Biochemist: A phenylalanine on a loop stands out at this site on our target, an exonuclease from Pseudomonadota. The target reads: MSSLAAATPTAPPPAPSSAPHPAPPTILDIEASGFGLGSYPIEIGFVTSEGQPWCSLVRPERDWQHWDPQAAQVHGITREQLLRHGRSSGDIAALLNDRLGGQTVYSDAWAHDYAWLARLFDVAGCSPHFKLDNLRALLTDAQAARWHEVKRSVALRLGLQRHRASADARLLQQTYLAVQPGQRAAA

The starting nanobody, numbered sequentially along its chain, reads: QVQLVETGGGLVQPGGSLRLSCTASGFNFGSYVMRWVRQAPGKGLEWLSGINDDGDATTYADSVKGRFTISRDNAKNTLYLQMNSLQPDDTAVYFCAATWGSSIAALGGVDGIDYWGQGTQVTVSS

Predicted complex (target, then binder):
Amino acid sequence: MSSLAAATPTAPPPAPSSAPHPAPPTILDIEASGFGLGSYPIEIGFVTSEGQPWCSLVRPERDWQHWDPQAAQVHGITREQLLRHGRSSGDIAALLNDRLGGQTVYSDAWAHDYAWLARLFDVAGCSPHFKLDNLRALLTDAQAARWHEVKRSVALRLGLQRHRASADARLLQQTYLAVQPGQRAAA
Amino acid sequence: QVQLVETGGGLVQPGGSLRLSCTASGFNFGSYVMRWVRQAPGKGLEWLSGINDDGDATTYADSVKGRFTISRDNAKNTLYLQMNSLQPDDTAVYFCAATWGSSIAALGGVDGIDYWGQGTQVTVSS
Repeated sequence: MSSLAAATPTAPPPAPSSAPHPAPPTILDIEASGFGLGSYPIEIGFVTSEGQPWCSLVRPERDWQHWDPQAAQVHGITREQLLRHGRSSGDIAALLNDRLGGQTVYSDAWAHDYAWLARLFDVAGCSPHFKLDNLRALLTDAQAARWHEVKRSVALRLGLQRHRASADARLLQQTYLAVQPGQRAAA
Repeated sequence: QVQLVETGGGLVQPGGSLRLSCTASGFNFGSYVMRWVRQAPGKGLEWLSGINDDGDATTYADSVKGRFTISRDNAKNTLYLQMNSLQPDDTAVYFCAATWGSSIAALGGVDGIDYWGQGTQVTVSS
């Protein structure tokens, strides 16, 4: 994780909004213990370009004690569940590198997810073999303006009611497909 | 052409109240998570409060919890901060800030901000 400090954007390349996008983007989503300094990842999920979901709770390190009740009301996860059912940071980092290595993976909360991934990989003692980028970079201004409305429509169609990282990743991927010209999300 | 314009700042005595407004233009306000951030003289940025795109989830820093209330009116493209029980330590420039999307992660902190307002001065002194 040696290059995190250089993430400030200077000039994103223009997205070729008219070009076809032959594969859906791989989406990653992270739930955390809360906000700001001391927060840590508690659930990581992704959906691949082929539509394959994956999700895991993260077993907290002994010194990971931050807990925000406001965030907990949204994600519904308890620290006891993390301790009982979470995978180690090392196991998660190895799986992420195996499954996502060599790819660019997208997130709608890039700055926060980047920091939480960095914390997980630092504990695991390895570097990510994939790039995390901002989902916003794949959208034209017109698509981004429609995003909220389309995402709500997709969420209703999918019947999603709870924030789980793989379900949120799937929702984002299906929303991406639904905002593309002449395309509807596949079932 | 994106603008966030804060109003409602000014001079108030300790214990007083102010209501800040932040009016948005040039983007689809309802697609953005909104935050309030302040900067006291000679200090860094301090996150105060966040509100999601629909207005049904709100967060507060411990320093303002119980005294400040964030709200939004998407029909008017306006974000609000009701500030009660103001004290001299609340003296700062207050900024609204916007982050595209609806991620819960953007409800706190000062990272990942797409647009900043110009700021409005709040001065609490006797």

Structural biologist: Every structure and outcome here is a model's prediction, with no experiment behind it. Each step makes swaps in the template, the best nanobody so far, and is judged against it.

Biochemist: In CDR3, the backbone of G108 hydrogen-bonds to target H112. Does G108A leave binding intact?

Structural biologist: No, it impairs predicted binding. Alanine keeps the bond and meets target F35, but binder L107 loses that ring, so even a methyl may crowd the loop.

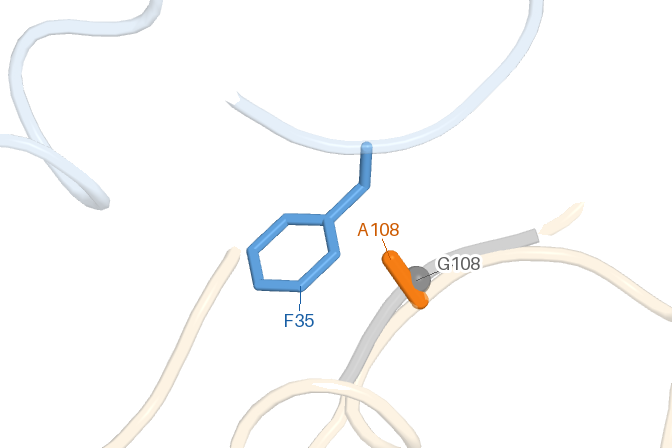
G108A beside target F35, with the old residue gray, the new one orange and the target blue. Throughout, dashed lines are the polar contacts of just the one model drawn; a bond that most other predictions lack is treated as absent in the text.

Biochemist: S103 in CDR3 only grazes target D108 and A109. Is binding up, down or flat with S103W?

Structural biologist: Sharply down, in the prediction. No reliable pose emerges; the indole is probably too bulky here.

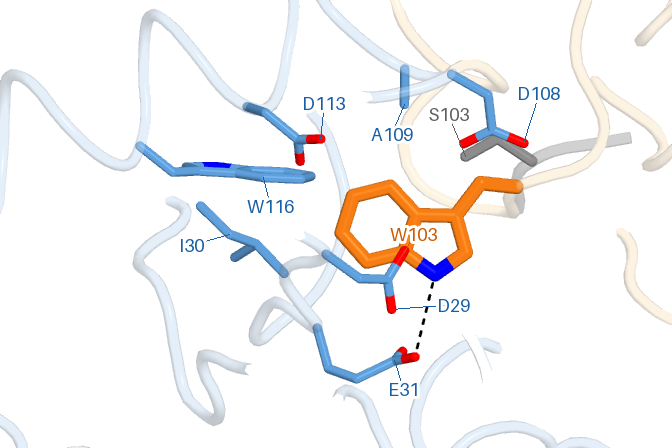
S103W among target D108, A109, D113 and W116.

Biochemist: W100 in CDR3 lies against target R136, L139, A144 and W147, hydrogen-bonding to the A144 backbone. Is W100V with S103I an improvement?

Structural biologist: No, it is a predicted setback, and the pose is uncertain. Valine probably cannot cover the tryptophan's patch, though either swap could be responsible.

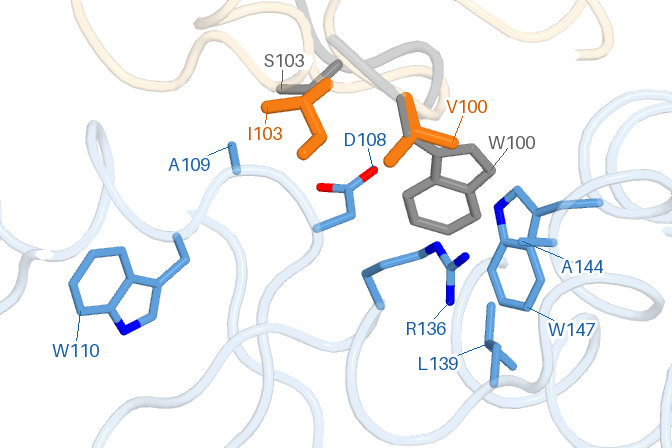
W100V and S103I laid onto the template's pose, near target D108, A109, R136 and W147.

Biochemist: G30 in CDR1 hardly reaches target H148. How does G30Q bind compared with the template?

Structural biologist: More tightly, as modelled, so it becomes the template. Glutamine rests against H148 and hydrogen-bonds to it through its own backbone, plausibly steadying CDR1 on that helix. Binder S103 also settles against target D108.

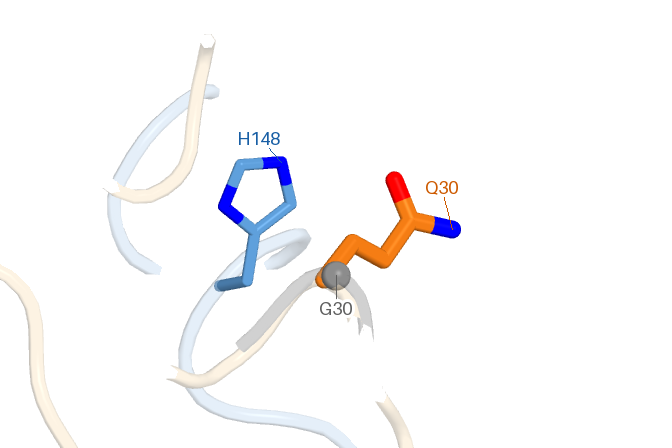
G30Q beside target H148.

Biochemist: N28 in CDR1 touches target A145 and bonds to its backbone, while T59 in CDR2 touches target F35. Is N28T with T59Y worth pursuing?

Structural biologist: Yes, it is predicted to bind better, and both swaps carry forward. T28 keeps the contact without the bond, and Y59 spans target F35, Q70, A71 and V74, although binder I104 and L107 leave F35. The broad ring may explain the gain, but this step doesn't separate the swaps.

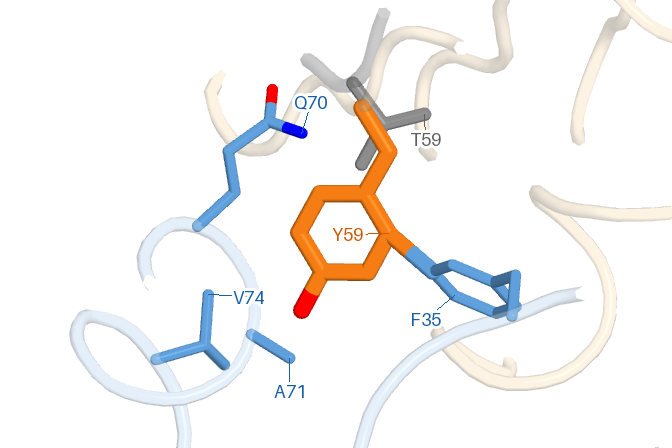
T59Y against target F35, Q70, A71 and V74.

Biochemist: Y59I with W100M replaces the rings on the target's F35 and W147 patches. What does that do to affinity?

Structural biologist: It lowers predicted affinity greatly. I59 loses target V74, and M100 moves to target K151 and R152. The pose shifts, detaching binder T28 and Q30, which suggests that one or both rings hold the nanobody in register.

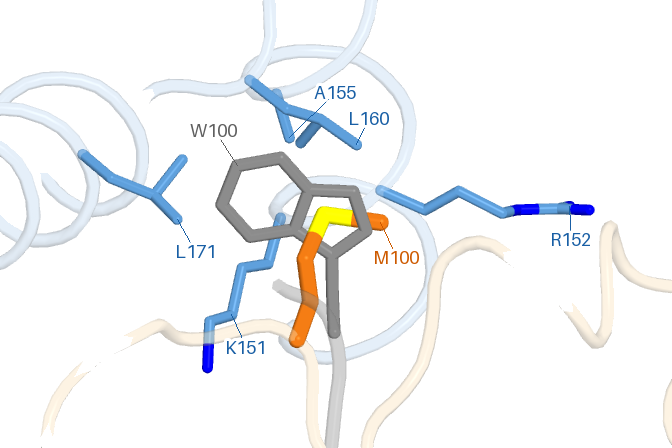
W100M near target K151 and R152, with the old binder laid onto the new pose.

Biochemist: S31 in CDR1 bonds to the backbone of target A145, as W100 does to that of A144. Does S31N with W100F leave binding intact?

Structural biologist: No, computed binding suffers. N31 bonds to the target backbone at A144, A145 and H148. F100 keeps the tryptophan's packing partners but cannot donate its hydrogen bond, and binder Y59 loses target V74. Those losses may outweigh the new bonds.

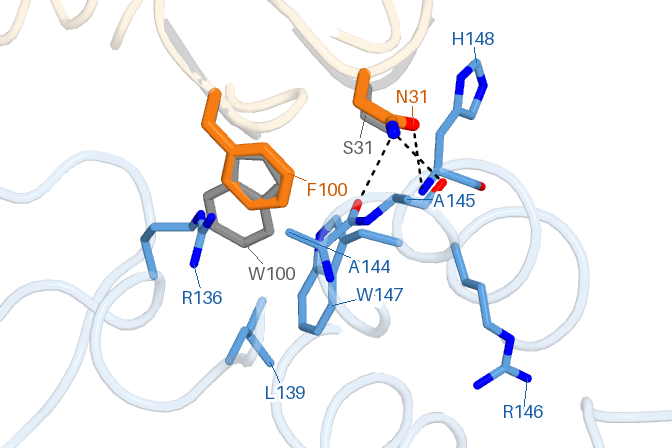
S31N and W100F near target R136, A144, A145, W147 and H148.

Biochemist: Y59 covers target F35, Q70, A71 and V74. Up, down or flat for Y59E?

Structural biologist: Down, by prediction. Glutamate keeps only F35 and Q70, and its charge sits near target D68, which probably repels it.

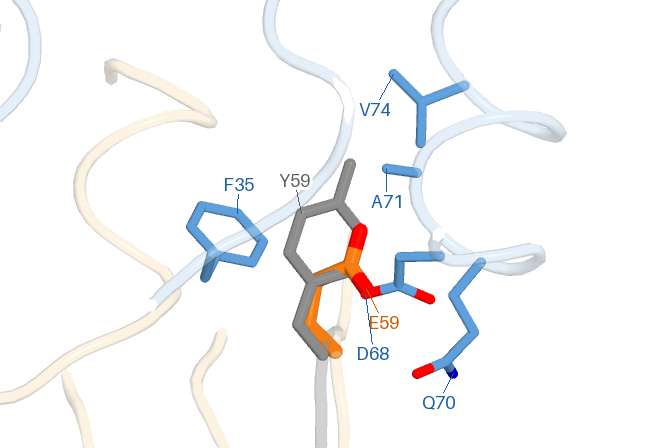
Y59E near target F35, D68 and Q70.

Biochemist: Q30 holds target H148, and Y59 that same F35 patch. Is Q30S with Y59T an improvement?

Structural biologist: No, modelled binding falls back. Serine scarcely reaches H148, and threonine keeps only F35. Both seem too short to cover their sites.

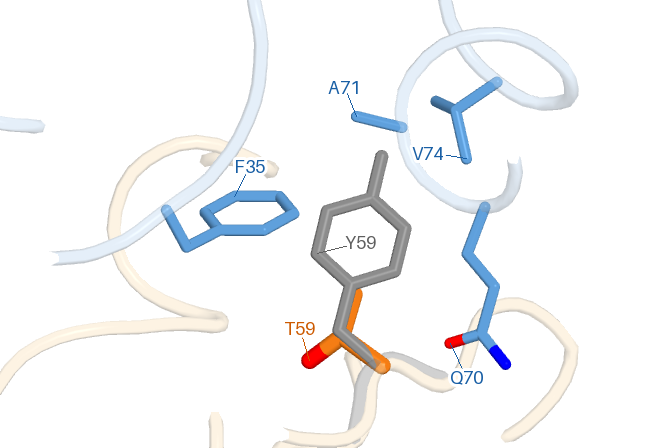
Y59T beside target F35, Q70, A71 and V74.

Biochemist: S102 in CDR3 nestles against target K151 and hydrogen-bonds to it. How does S102Y compare with the template?

Structural biologist: It is expected to bind far more weakly. Tyrosine still touches K151 but loses the bond, and new contacts elsewhere don't compensate. The position seems to need a hydroxyl on a short side chain.

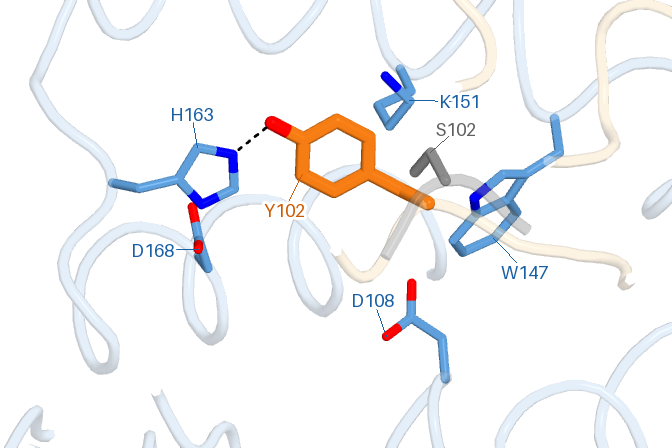
S102Y among target D108, W147, K151 and D168.

Biochemist: D111 in CDR3 just brushes target A111 and H112. Is D111Q worth pursuing?

Structural biologist: Yes, predicted binding improves, and this becomes the template. Glutamine lies against both residues, probably because it reaches farther and is easier to bury than a charged carboxylate.

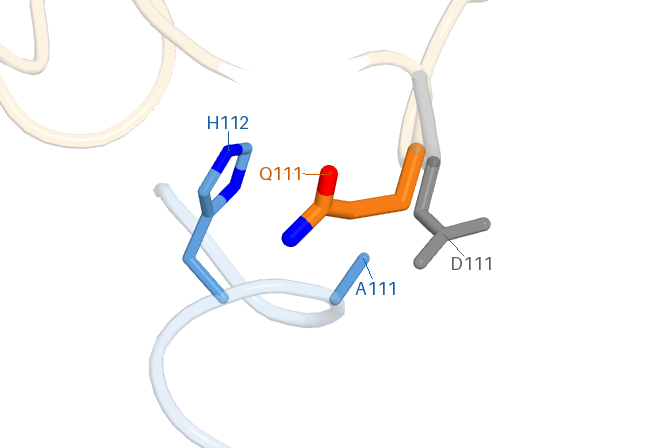
D111Q against target A111 and H112.

Biochemist: Back at S102, with its bond to target K151, tell me what S102K does to affinity.

Structural biologist: It lowers computed affinity steeply, leaving no dependable pose. A long, positive side chain beside K151 may bring both crowding and repulsion.

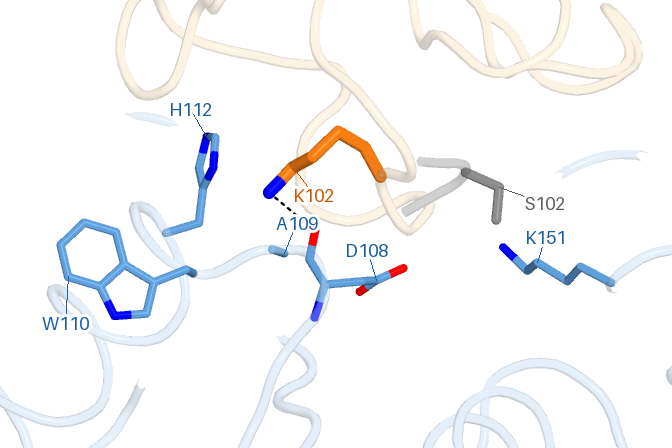
S102K with target D108, W110, H112 and K151.

Biochemist: R35 in CDR1 makes only glancing contact with target H112. Does R35N leave binding intact?

Structural biologist: No, it badly impairs predicted binding. Asparagine finds no lasting partner, binder Y59 loses target Q70 and A71, and binder S102 rearranges its contacts. The arginine's own contact doesn't explain so large a loss; it may support the binding loops.

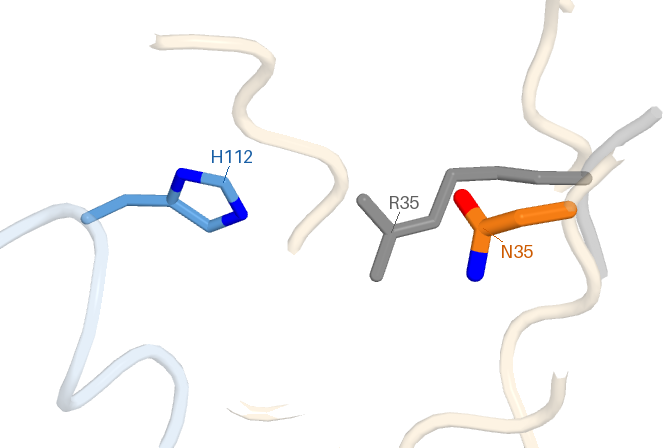
R35N near target H112.

Biochemist: A105 in CDR3 sits against target H112 and W116, its backbone bonded to H112. Up, down or flat for A105T?

Structural biologist: Essentially flat in the model, so the template keeps alanine. Threonine retains those contacts and adds target A109, apparently fitting without real benefit.

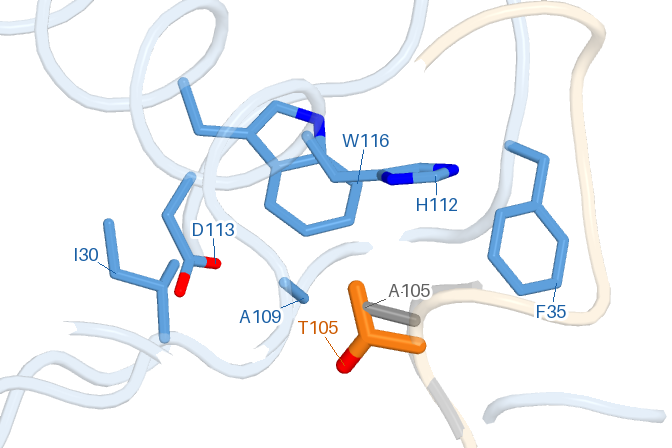
A105T among target A109, H112 and W116.

Biochemist: G108 also offers its backbone to target H112. Is G108M an improvement?

Structural biologist: No, it is a large predicted setback. Methionine reaches target F35 but loses the H112 bond, and binder Y59 comes off target F35 and A71. As with alanine, a side chain here seems to displace other residues from F35.

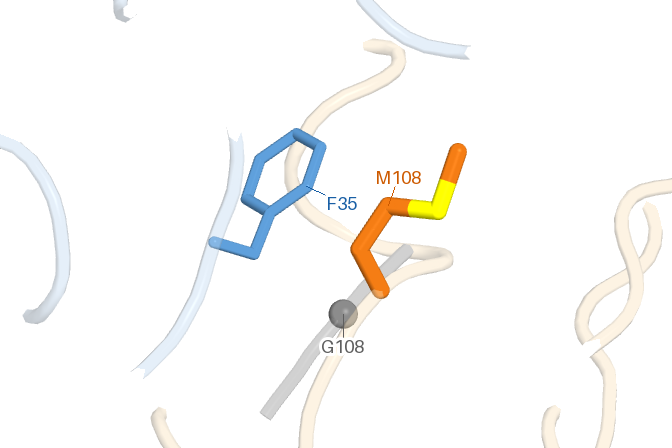
G108M beside target F35.

Biochemist: W100S with G108T changes the residues holding the target's W147 patch and H112. How does that variant compare?

Structural biologist: It is predicted to bind far more weakly, with no trustworthy pose. Losing the indole and crowding the glycine's position could both contribute.

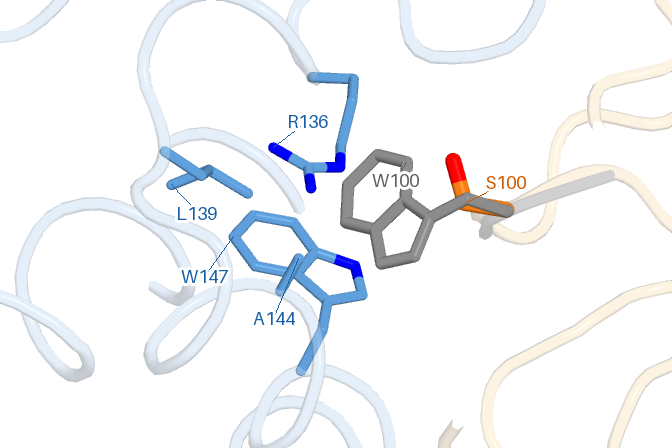
W100S laid onto the template's pose, near target R136, L139, A144 and W147.

Biochemist: Y59 now covers target F35, Q70 and A71, while G112 in CDR3 skims target A111. Is Y59N with G112V worth pursuing?

Structural biologist: No, modelled binding is much worse. N59 hydrogen-bonds to target D68 and Q70 but loses A71. V112 meets target A111 as binder Q111 leaves it. The missing ring, the intruding valine or both may be responsible.

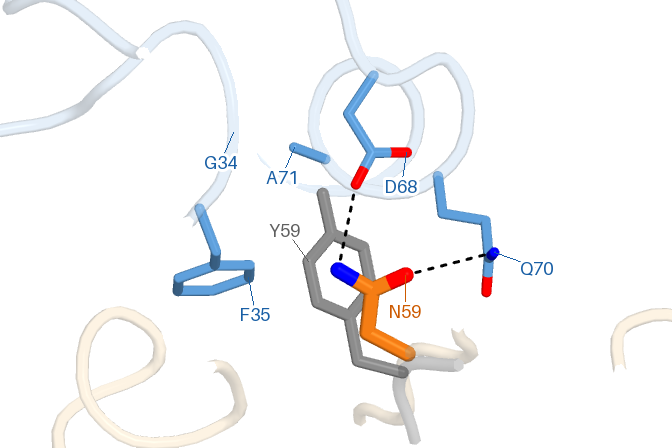
Y59N near target F35, D68, Q70 and A71.

Biochemist: Which design comes out best overall?

Structural biologist: The one carrying N28T, G30Q, T59Y and D111Q, which is predicted to bind far better than the start and has a confidently modelled interface: QVQLVETGGGLVQPGGSLRLSCTASGFTFQSYVMRWVRQAPGKGLEWLSGINDDGDATYYADSVKGRFTISRDNAKNTLYLQMNSLQPDDTAVYFCAATWGSSIAALGGVQGIDYWGQGTQVTVSS

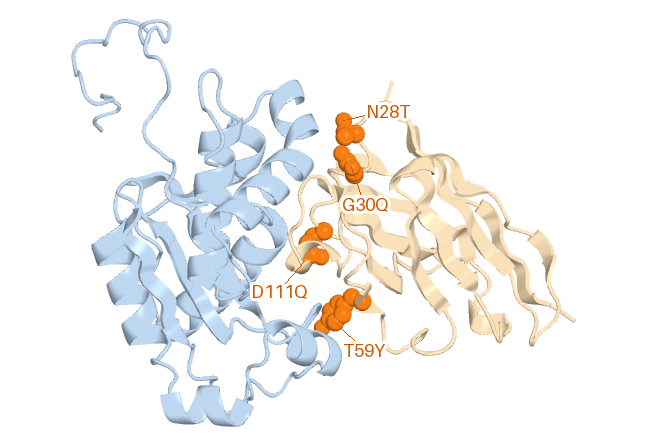
The final complex, with the target pale blue, the binder pale orange and the side chains that differ from the start as orange spheres.

Biochemist: So what does this target want from a binder?

Structural biologist: The predictions favor two aromatic anchors: W100, which covers the patch around target W147 and bonds to the A144 backbone, and Y59, across target F35, Q70 and A71. They also favor glutamines at binder positions 30 and 111, reaching target H148 and H112 respectively.

Much of CDR3 does best small, with S102 bonding to target K151, S103 against target D108, and the backbones of A105 and G108 bonding to target H112. Threonine is tolerated at binder position 105. The predictions favor keeping binder R35, and they count against shrinking the anchors, placing a negative charge near target D68, or adding bulk at binder positions 102, 103 and 108.